# Side-chain edits in a minibinder against an S1 motif protein

The target was the S1 motif domain-containing protein from an Acidobacteriota bacterium, possibly a single domain of it.

Target sequence: MEWKKVKFMQDRVGEDFDGLIVSVTKFGLFVELTDLFVEGLVPLGTLTDDRYTYHENTRQIIGQRSRKTYSLGQRVRVIVDRIDPVEKKIQFALLEEEERSTLRAKKKK

Starting binder sequence: SPEEEFEREFLAMLERLTAKLNGLAEREFAEEIARRGGEVSEEEREELAIEAMWKFFDPFFAEYRRKKRELEEKIARERQ

Backbone model:
Amino acid sequence: MEWKKVKFMQDRVGEDFDGLIVSVTKFGLFVELTDLFVEGLVPLGTLTDDRYTYHENTRQIIGQRSRKTYSLGQRVRVIVDRIDPVEKKIQFALLEEEERSTLRAKKKK
Amino acid sequence: SPEEEFEREFLAMLERLTAKLNGLAEREFAEEIARRGGEVSEEEREELAIEAMWKFFDPFFAEYRRKKRELEEKIARERQ
Repeated sequence: MEWKKVKFMQDRVGEDFDGLIVSVTKFGLFVELTDLFVEGLVPLGTLTDDRYTYHENTRQIIGQRSRKTYSLGQRVRVIVDRIDPVEKKIQFALLEEEERSTLRAKKKK
Repeated sequence: SPEEEFEREFLAMLERLTAKLNGLAEREFAEEIARRGGEVSEEEREELAIEAMWKFFDPFFAEYRRKKRELEEKIARERQ
């Protein structure tokens, strides 16, 4: 990962972006930002709205209560959560549709 | 479009490789826990899992970015 992209993203912590799920793993999701060609990790532990489990046969993360499903190739909205400047690794958090509505309401204010 | 075909091919390659990459990351994680005698904090355990995932996926993402840049440059040259 180029240091210029990491430095650009450091100024964007807390901002939200469109992303594409490029990998689904038992530890979390890798997401690529569609407009910036930047990859980051959404750790499984950051998905706190449900109890999510990895399903190896389908390679999906599925919420036990909601049945919400995250799959390879799915479009999602993410927020830049943190950046490790030493390892140059980016962590995202997923934005729920309900959270988007809340953010839009705040902006309208 | 060429970008959509490239994206489809990339996702297809990841689908084939994900089980292998997951297995390598899981093995690396377990081996590192064992080296530390199994006594790691929950925070250290999470950090090691993240490090293991990046170790095996990062080179693949770097290759993808490189190939996508090459495609974009090729398309730009063809429009000259």

All structures and binding outcomes described here were computed predictions, not measurements.

## 1. E46D

The edit E46D, in the binder's second helix, left predicted binding about the same as in the starting design. Binder E46 had only grazed target P43, and the shorter aspartate made no steady contact, so there was probably little to lose. The starting design remained the running best.

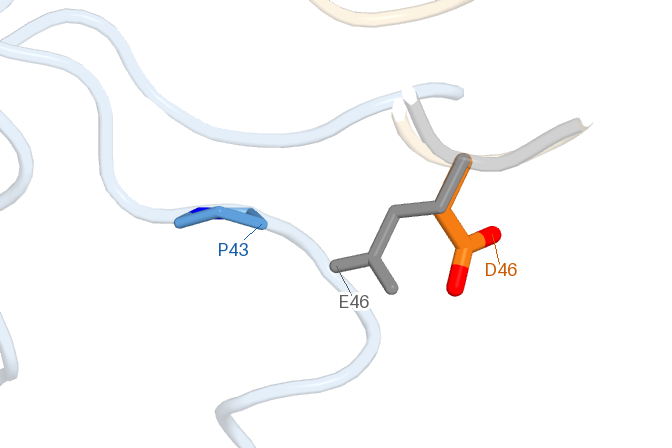
Binder edit E46D beside target P43, with the old side chain in gray, the new one in orange and the target in blue. Only one of the repeated predictions is pictured each time, with dashes for its possible hydrogen bonds; the text goes by what most predictions agree on, which may be fewer bonds.

## 2. R69W

R69W made no appreciable difference to predicted binding and was not kept. Binder R69, in the second helix, had rested against target F37 while lying near the like charge of target K5. Tryptophan found no lasting partner, and relief of the repulsion may have offset the lost packing.

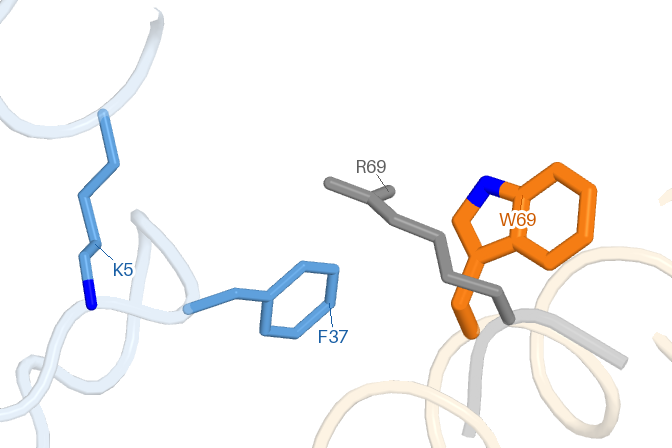
Binder edit R69W with target K5 and F37.

## 3. E15H/E26L/W54F

The mutant E15H/E26L/W54F was predicted to diminish binding greatly. In the running best, binder E15 had made a backbone hydrogen bond to target R59, and binder E26 a salt bridge with target K26. Binder W54 had spread across target F30, E39, G40, L41 and K89. Leucine could not form a salt bridge and phenylalanine offered a smaller ring, but the mutant could not be placed reliably on the target, and no one edit could be blamed.

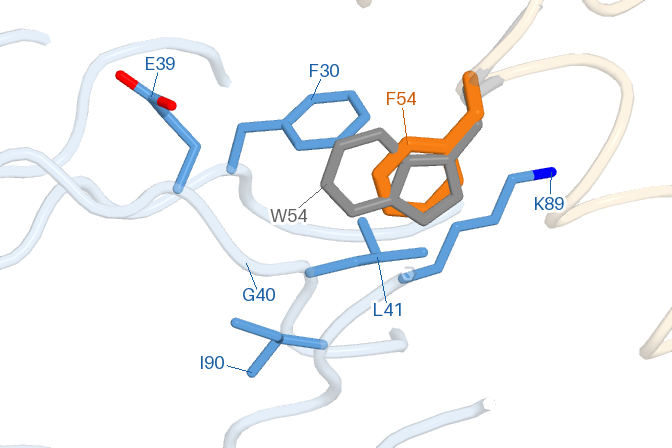
Binder edit W54F, laid onto the earlier design's pose, with target F30, E39, G40, L41 and K89.

## 4. E7D/A49W/E72A

Predicted binding diminished with E7D/A49W/E72A. Binder E7 had touched target L20 and paired with target R75, binder A49 had sat against target F27, and binder E72 had merely brushed target F37. The mutant's position was uncertain. Crowding by the much larger tryptophan was one plausible cause, although a shortened acid at position 7 could also have contributed.

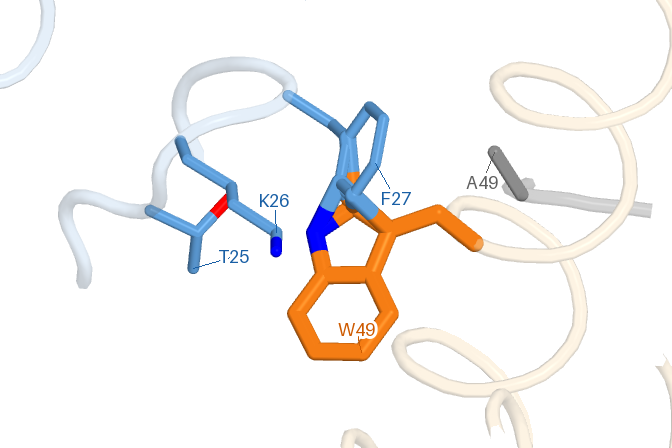
Binder edit A49W with target T25, K26 and F27.

## 5. W54Q

On its own, W54Q was predicted to diminish binding. No dependable arrangement of the complex emerged, so the glutamine's contacts were unknown. The binder's tryptophan had covered a patch of target strands that included F30, L41 and K89, and a smaller, polar amide probably could not replace that broad surface.

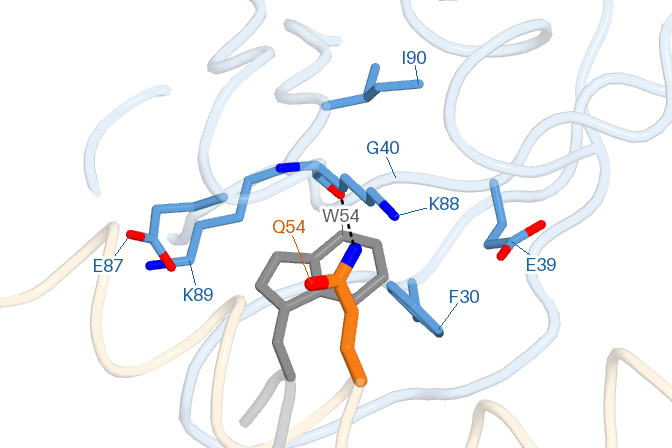
Binder edit W54Q with target F30, E39, G40 and K89.

## 6. E26D/F57I/Y64S

With E26D/F57I/Y64S, predicted binding was essentially unchanged, and the starting design stayed the running best. Binder D26 kept the salt bridge with target K26 but no longer lay against target F27. Binder I57 retained target F30 while giving up target S23 and T25, and binder S64 lost the tyrosine's contact with target E32. New contacts elsewhere may have compensated: binder F10 reached target L20, and binder T18 hydrogen-bonded to target S23.

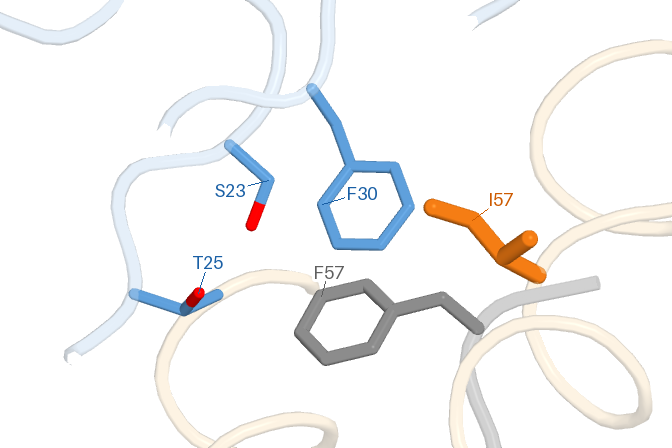
Binder edit F57I with target S23, T25 and F30.

## 7. A49V/M53E/E72R

Together, A49V/M53E/E72R were predicted to diminish binding sharply. Binder M53 had nestled among target T25, F27 and F30, with binder A49 also against target F27, whereas binder E72 was peripheral. Burying a carboxylate beside aromatic rings is generally costly, which made M53E a likely culprit. The edits were not separated, however, and the modelled complex was too uncertain to confirm this.

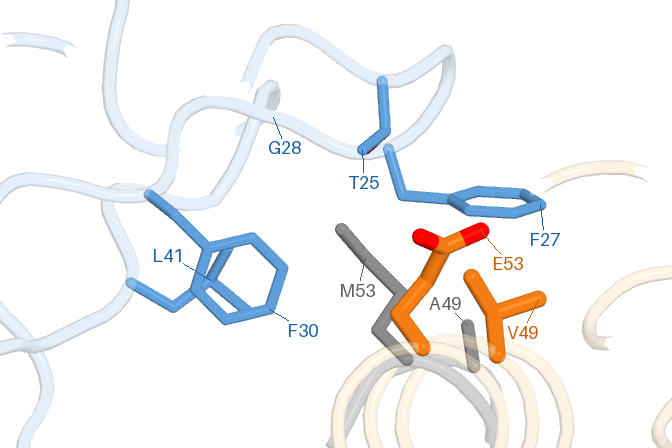
Binder edits M53E and A49V with target T25, F27, F30 and L41.

## 8. E46Q/I50V/F60T

E46Q/I50V/F60T was predicted to boost binding greatly, and this mutant became the running best. The edited sites, all in the second helix, explained little. Binder V50 met target L41 and P43 just as isoleucine had, binder Q46 only skimmed target G45, and binder position 60 had no steady target contact before or after.

Elsewhere, binder T18 gained packing and a hydrogen bond with target S23, and binder L21 reached target F30, while a few contacts lapsed, including that of binder F57 with target S23. The edits may have let the first helix settle more closely onto the target, but none could be credited individually.

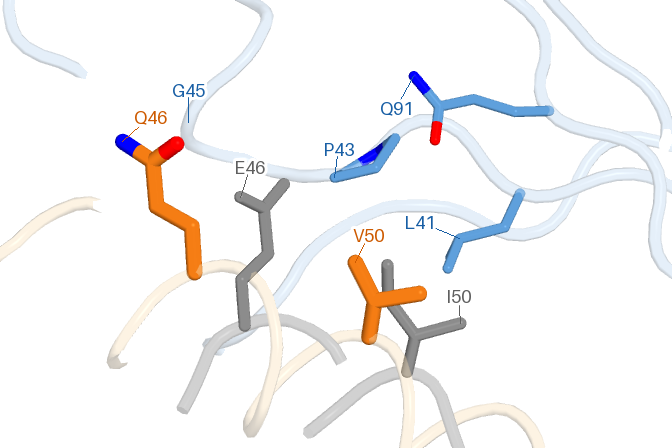
Binder edits I50V and E46Q with target L41, P43 and G45.

## 9. F57Q

Adding F57Q boosted predicted binding, and the edit was carried forward. In the running best, binder F57 had contacted target V22, F30 and E39, of which glutamine kept only F30. Meanwhile binder F61 gained target F30, binder L17 gained target V22, and binder F10 gained target L20. Removing a bulky ring from the middle of the interface perhaps allowed the surrounding nonpolar side chains to fit better.

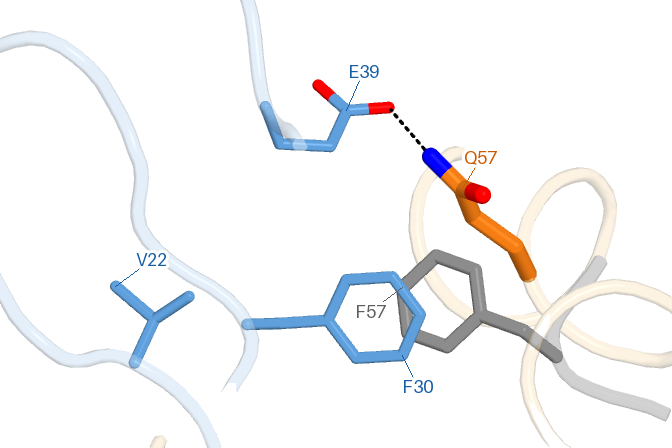
Binder edit F57Q with target V22, F30 and E39.

## 10. E7S

E7S, near the start of the first helix, was predicted to diminish binding and was dropped. Binder E7 had by then only a glancing contact with target L103, and serine had no steady one, so local contacts did not explain the result. The loss of a salt bridge between binder E15 and target R59, and of packing between binder L17 and target V22, hinted at an indirect effect.

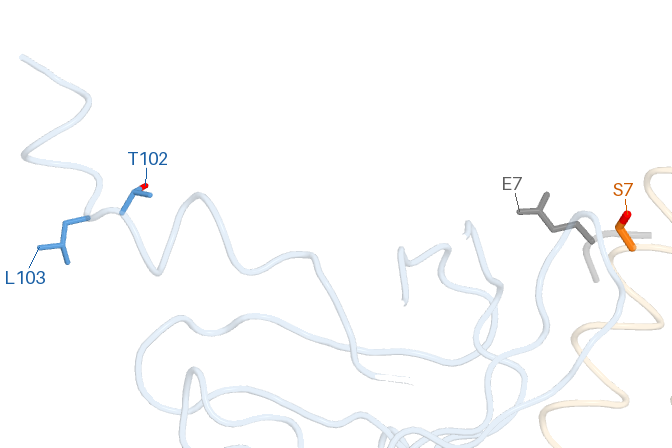
Binder edit E7S with target T102 and L103.

## 11. N22E

The edit N22E was predicted to boost binding and joined the running best. Binder N22, in the first helix, had touched target T25 and hydrogen-bonded to target Y54. Glutamate preserved both interactions, and added packing against target Y54, a hydrogen bond to the backbone of target K26 and a salt bridge with target R59, which binder E15 gave up. Greater reach, the new charge or both could have accounted for the gain.

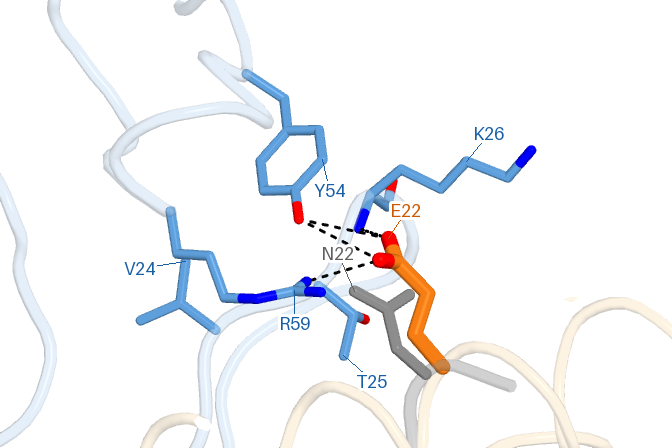
Binder edit N22E with target T25, K26, Y54 and R59.

## 12. E3R/T18D/F61Y

For E3R/T18D/F61Y, predicted binding was greatly diminished. Binder position 3 had no steady target contact in either form. Binder D18 kept the threonine's hydrogen bond to the backbone of target V24, adding another to target S23 and a salt bridge with target R59. Binder Y61 hydrogen-bonded to the backbone of target V22 but lost the phenylalanine's packing against target F30, V31 and E39. The added polar interactions may not have repaid that loss and the cost of stripping water from an aspartate, though the edits were not tested apart.

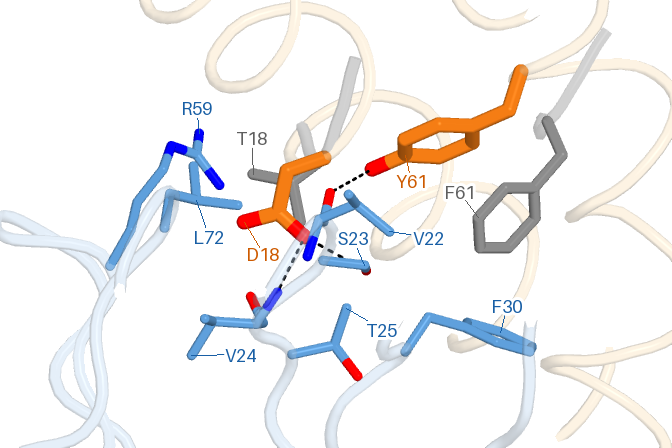
Binder edits T18D and F61Y with target V22, S23, V24, F30 and R59.

## 13. F10N

The single edit F10N was predicted to diminish binding severely. Binder F10 had leaned on target L20, whereas asparagine held no steady contact, and binder Y64 also came away from target V22. The phenylalanine seemed to provide a hydrophobic anchor at this end of the interface, a role that a short amide could not fill.

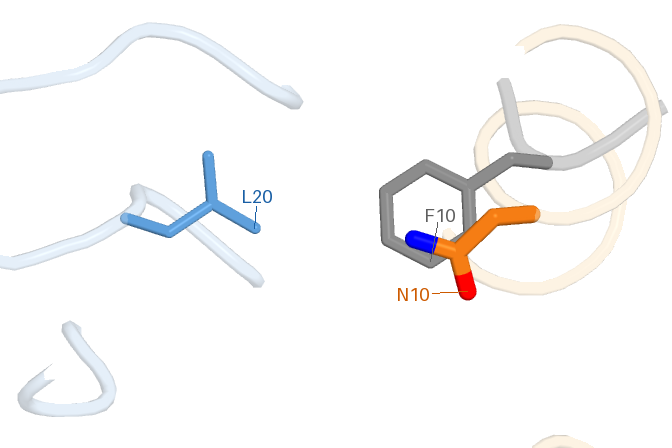
Binder edit F10N with target L20.

## 14. A49E

A49E diminished predicted binding by a wide margin. Like alanine, the glutamate lay against target F27, but it brought a charge to that nonpolar ring. Contacts also shifted along the first helix, where binder T18 exchanged its hydrogen bond to the backbone of target V24 for one to target S23. Either size or charge may have disturbed the fit, consistent with the earlier mutants carrying tryptophan or valine here.

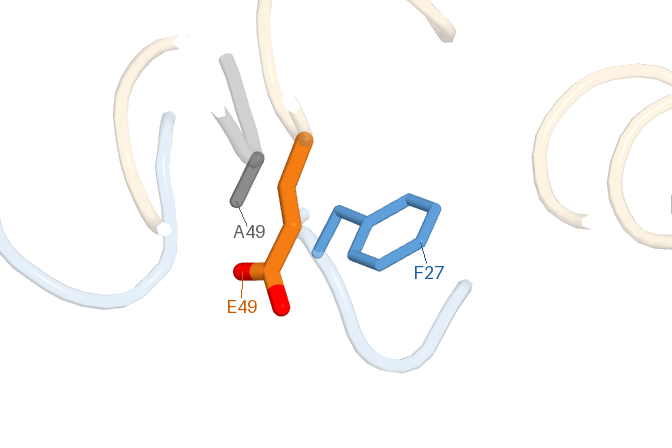
Binder edit A49E with target F27.

## 15. E22Q/E26Y/Y64N

The combination E22Q/E26Y/Y64N was predicted to diminish binding greatly. It removed the charges through which binder E22 and E26 had paired with target R59 and K26, respectively, as well as the ring of binder Y64 that had rested on target V22. With no trustworthy placement of the mutant, any of these losses could have been responsible.

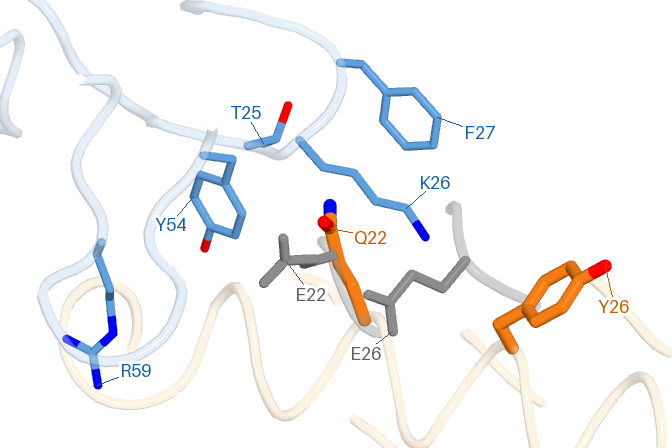
Binder edits E22Q and E26Y with target K26, F27, Y54 and R59.

## 16. Y64N

Y64N alone was predicted to diminish binding steeply, and the binder again lacked a reliable position. This edit could therefore have accounted for the preceding result, without showing the other two to be harmless. The packing of binder Y64 against target V22 was probably important. Serine had been tolerated here in mutant 6, but alongside other edits and in a design whose tyrosine touched target E32 instead, so the ring's value appeared to depend on its setting.

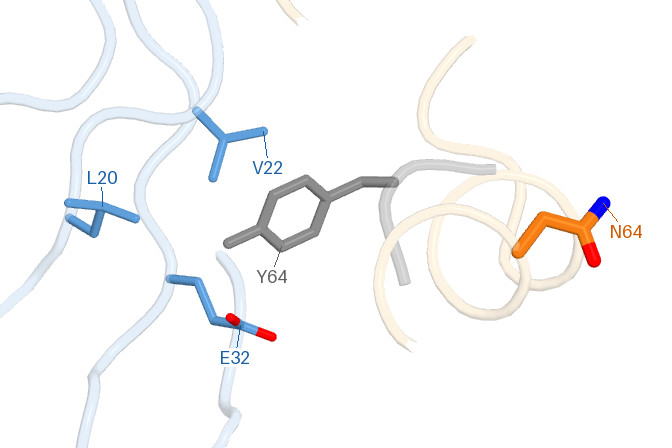
Binder edit Y64N, laid onto the earlier design's pose, with target L20, V22 and E32.

## 17. E22K

The charge reversal E22K left predicted binding much as it was, and the running best stood. Binder K22 still lay against target T25 and Y54, but lost the glutamate's hydrogen bonds and formed its salt bridge with target E56 in place of R59. Binder E26 also lost its pairing with target K26. This suggested that reach mattered more at position 22 than the sign of the charge, since the target offered a partner for either.

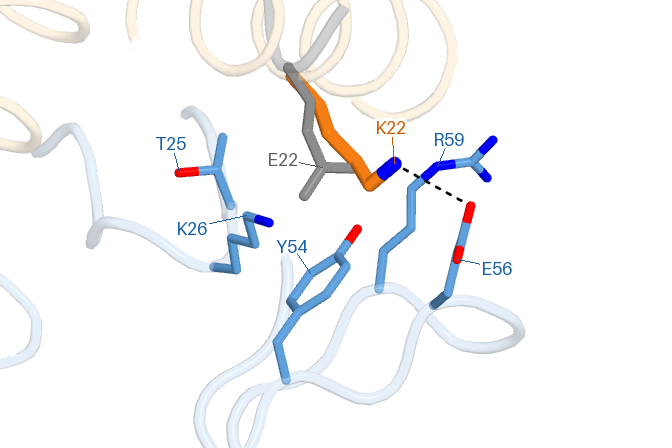
Binder edit E22K with target T25, Y54, E56 and R59.

## The final design and what the target favored

The best design overall was mutant 11, which carried N22E/E46Q/I50V/F57Q/F60T. Together these edits were predicted to boost binding greatly over the start, and the interface was modelled with confidence.

Final binder sequence: SPEEEFEREFLAMLERLTAKLEGLAEREFAEEIARRGGEVSEEERQELAVEAMWKFQDPTFAEYRRKKRELEEKIARERQ

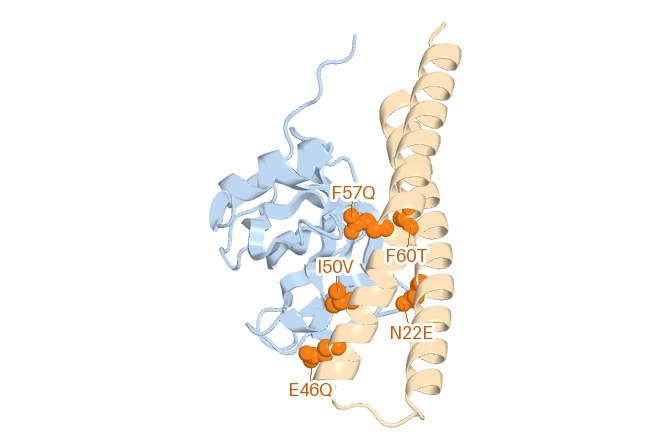
The whole final complex, with the target in pale blue, the binder in pale orange and the side chains that differ from the start as orange spheres.

The predictions favored nonpolar coverage of the target's strands. Single edits gave the clearest support for aromatic residues at binder F10, W54 and Y64, which faced target L20, L41 with K89, and V22, respectively. Binder M53 and F61 both lay against target F30 and also appeared to need nonpolar side chains, although they were edited only in combinations.

Smaller residues were favored elsewhere: alanine at binder position 49 against target F27, and glutamine over phenylalanine at binder position 57 beside target F30. Binder Q46, V50 and T60 were supported only as a set. In the first helix, position 22 suited a long, charged side chain reaching target T25 and Y54. Binder T18 and E26 supplied polar contacts with target V24 and K26, though neither was tested alone.

The predictions argued against replacing the aromatic anchors with amides, against placing an acid next to target F27, and, more tentatively, against trading nonpolar packing around target F30 for extra hydrogen bonds.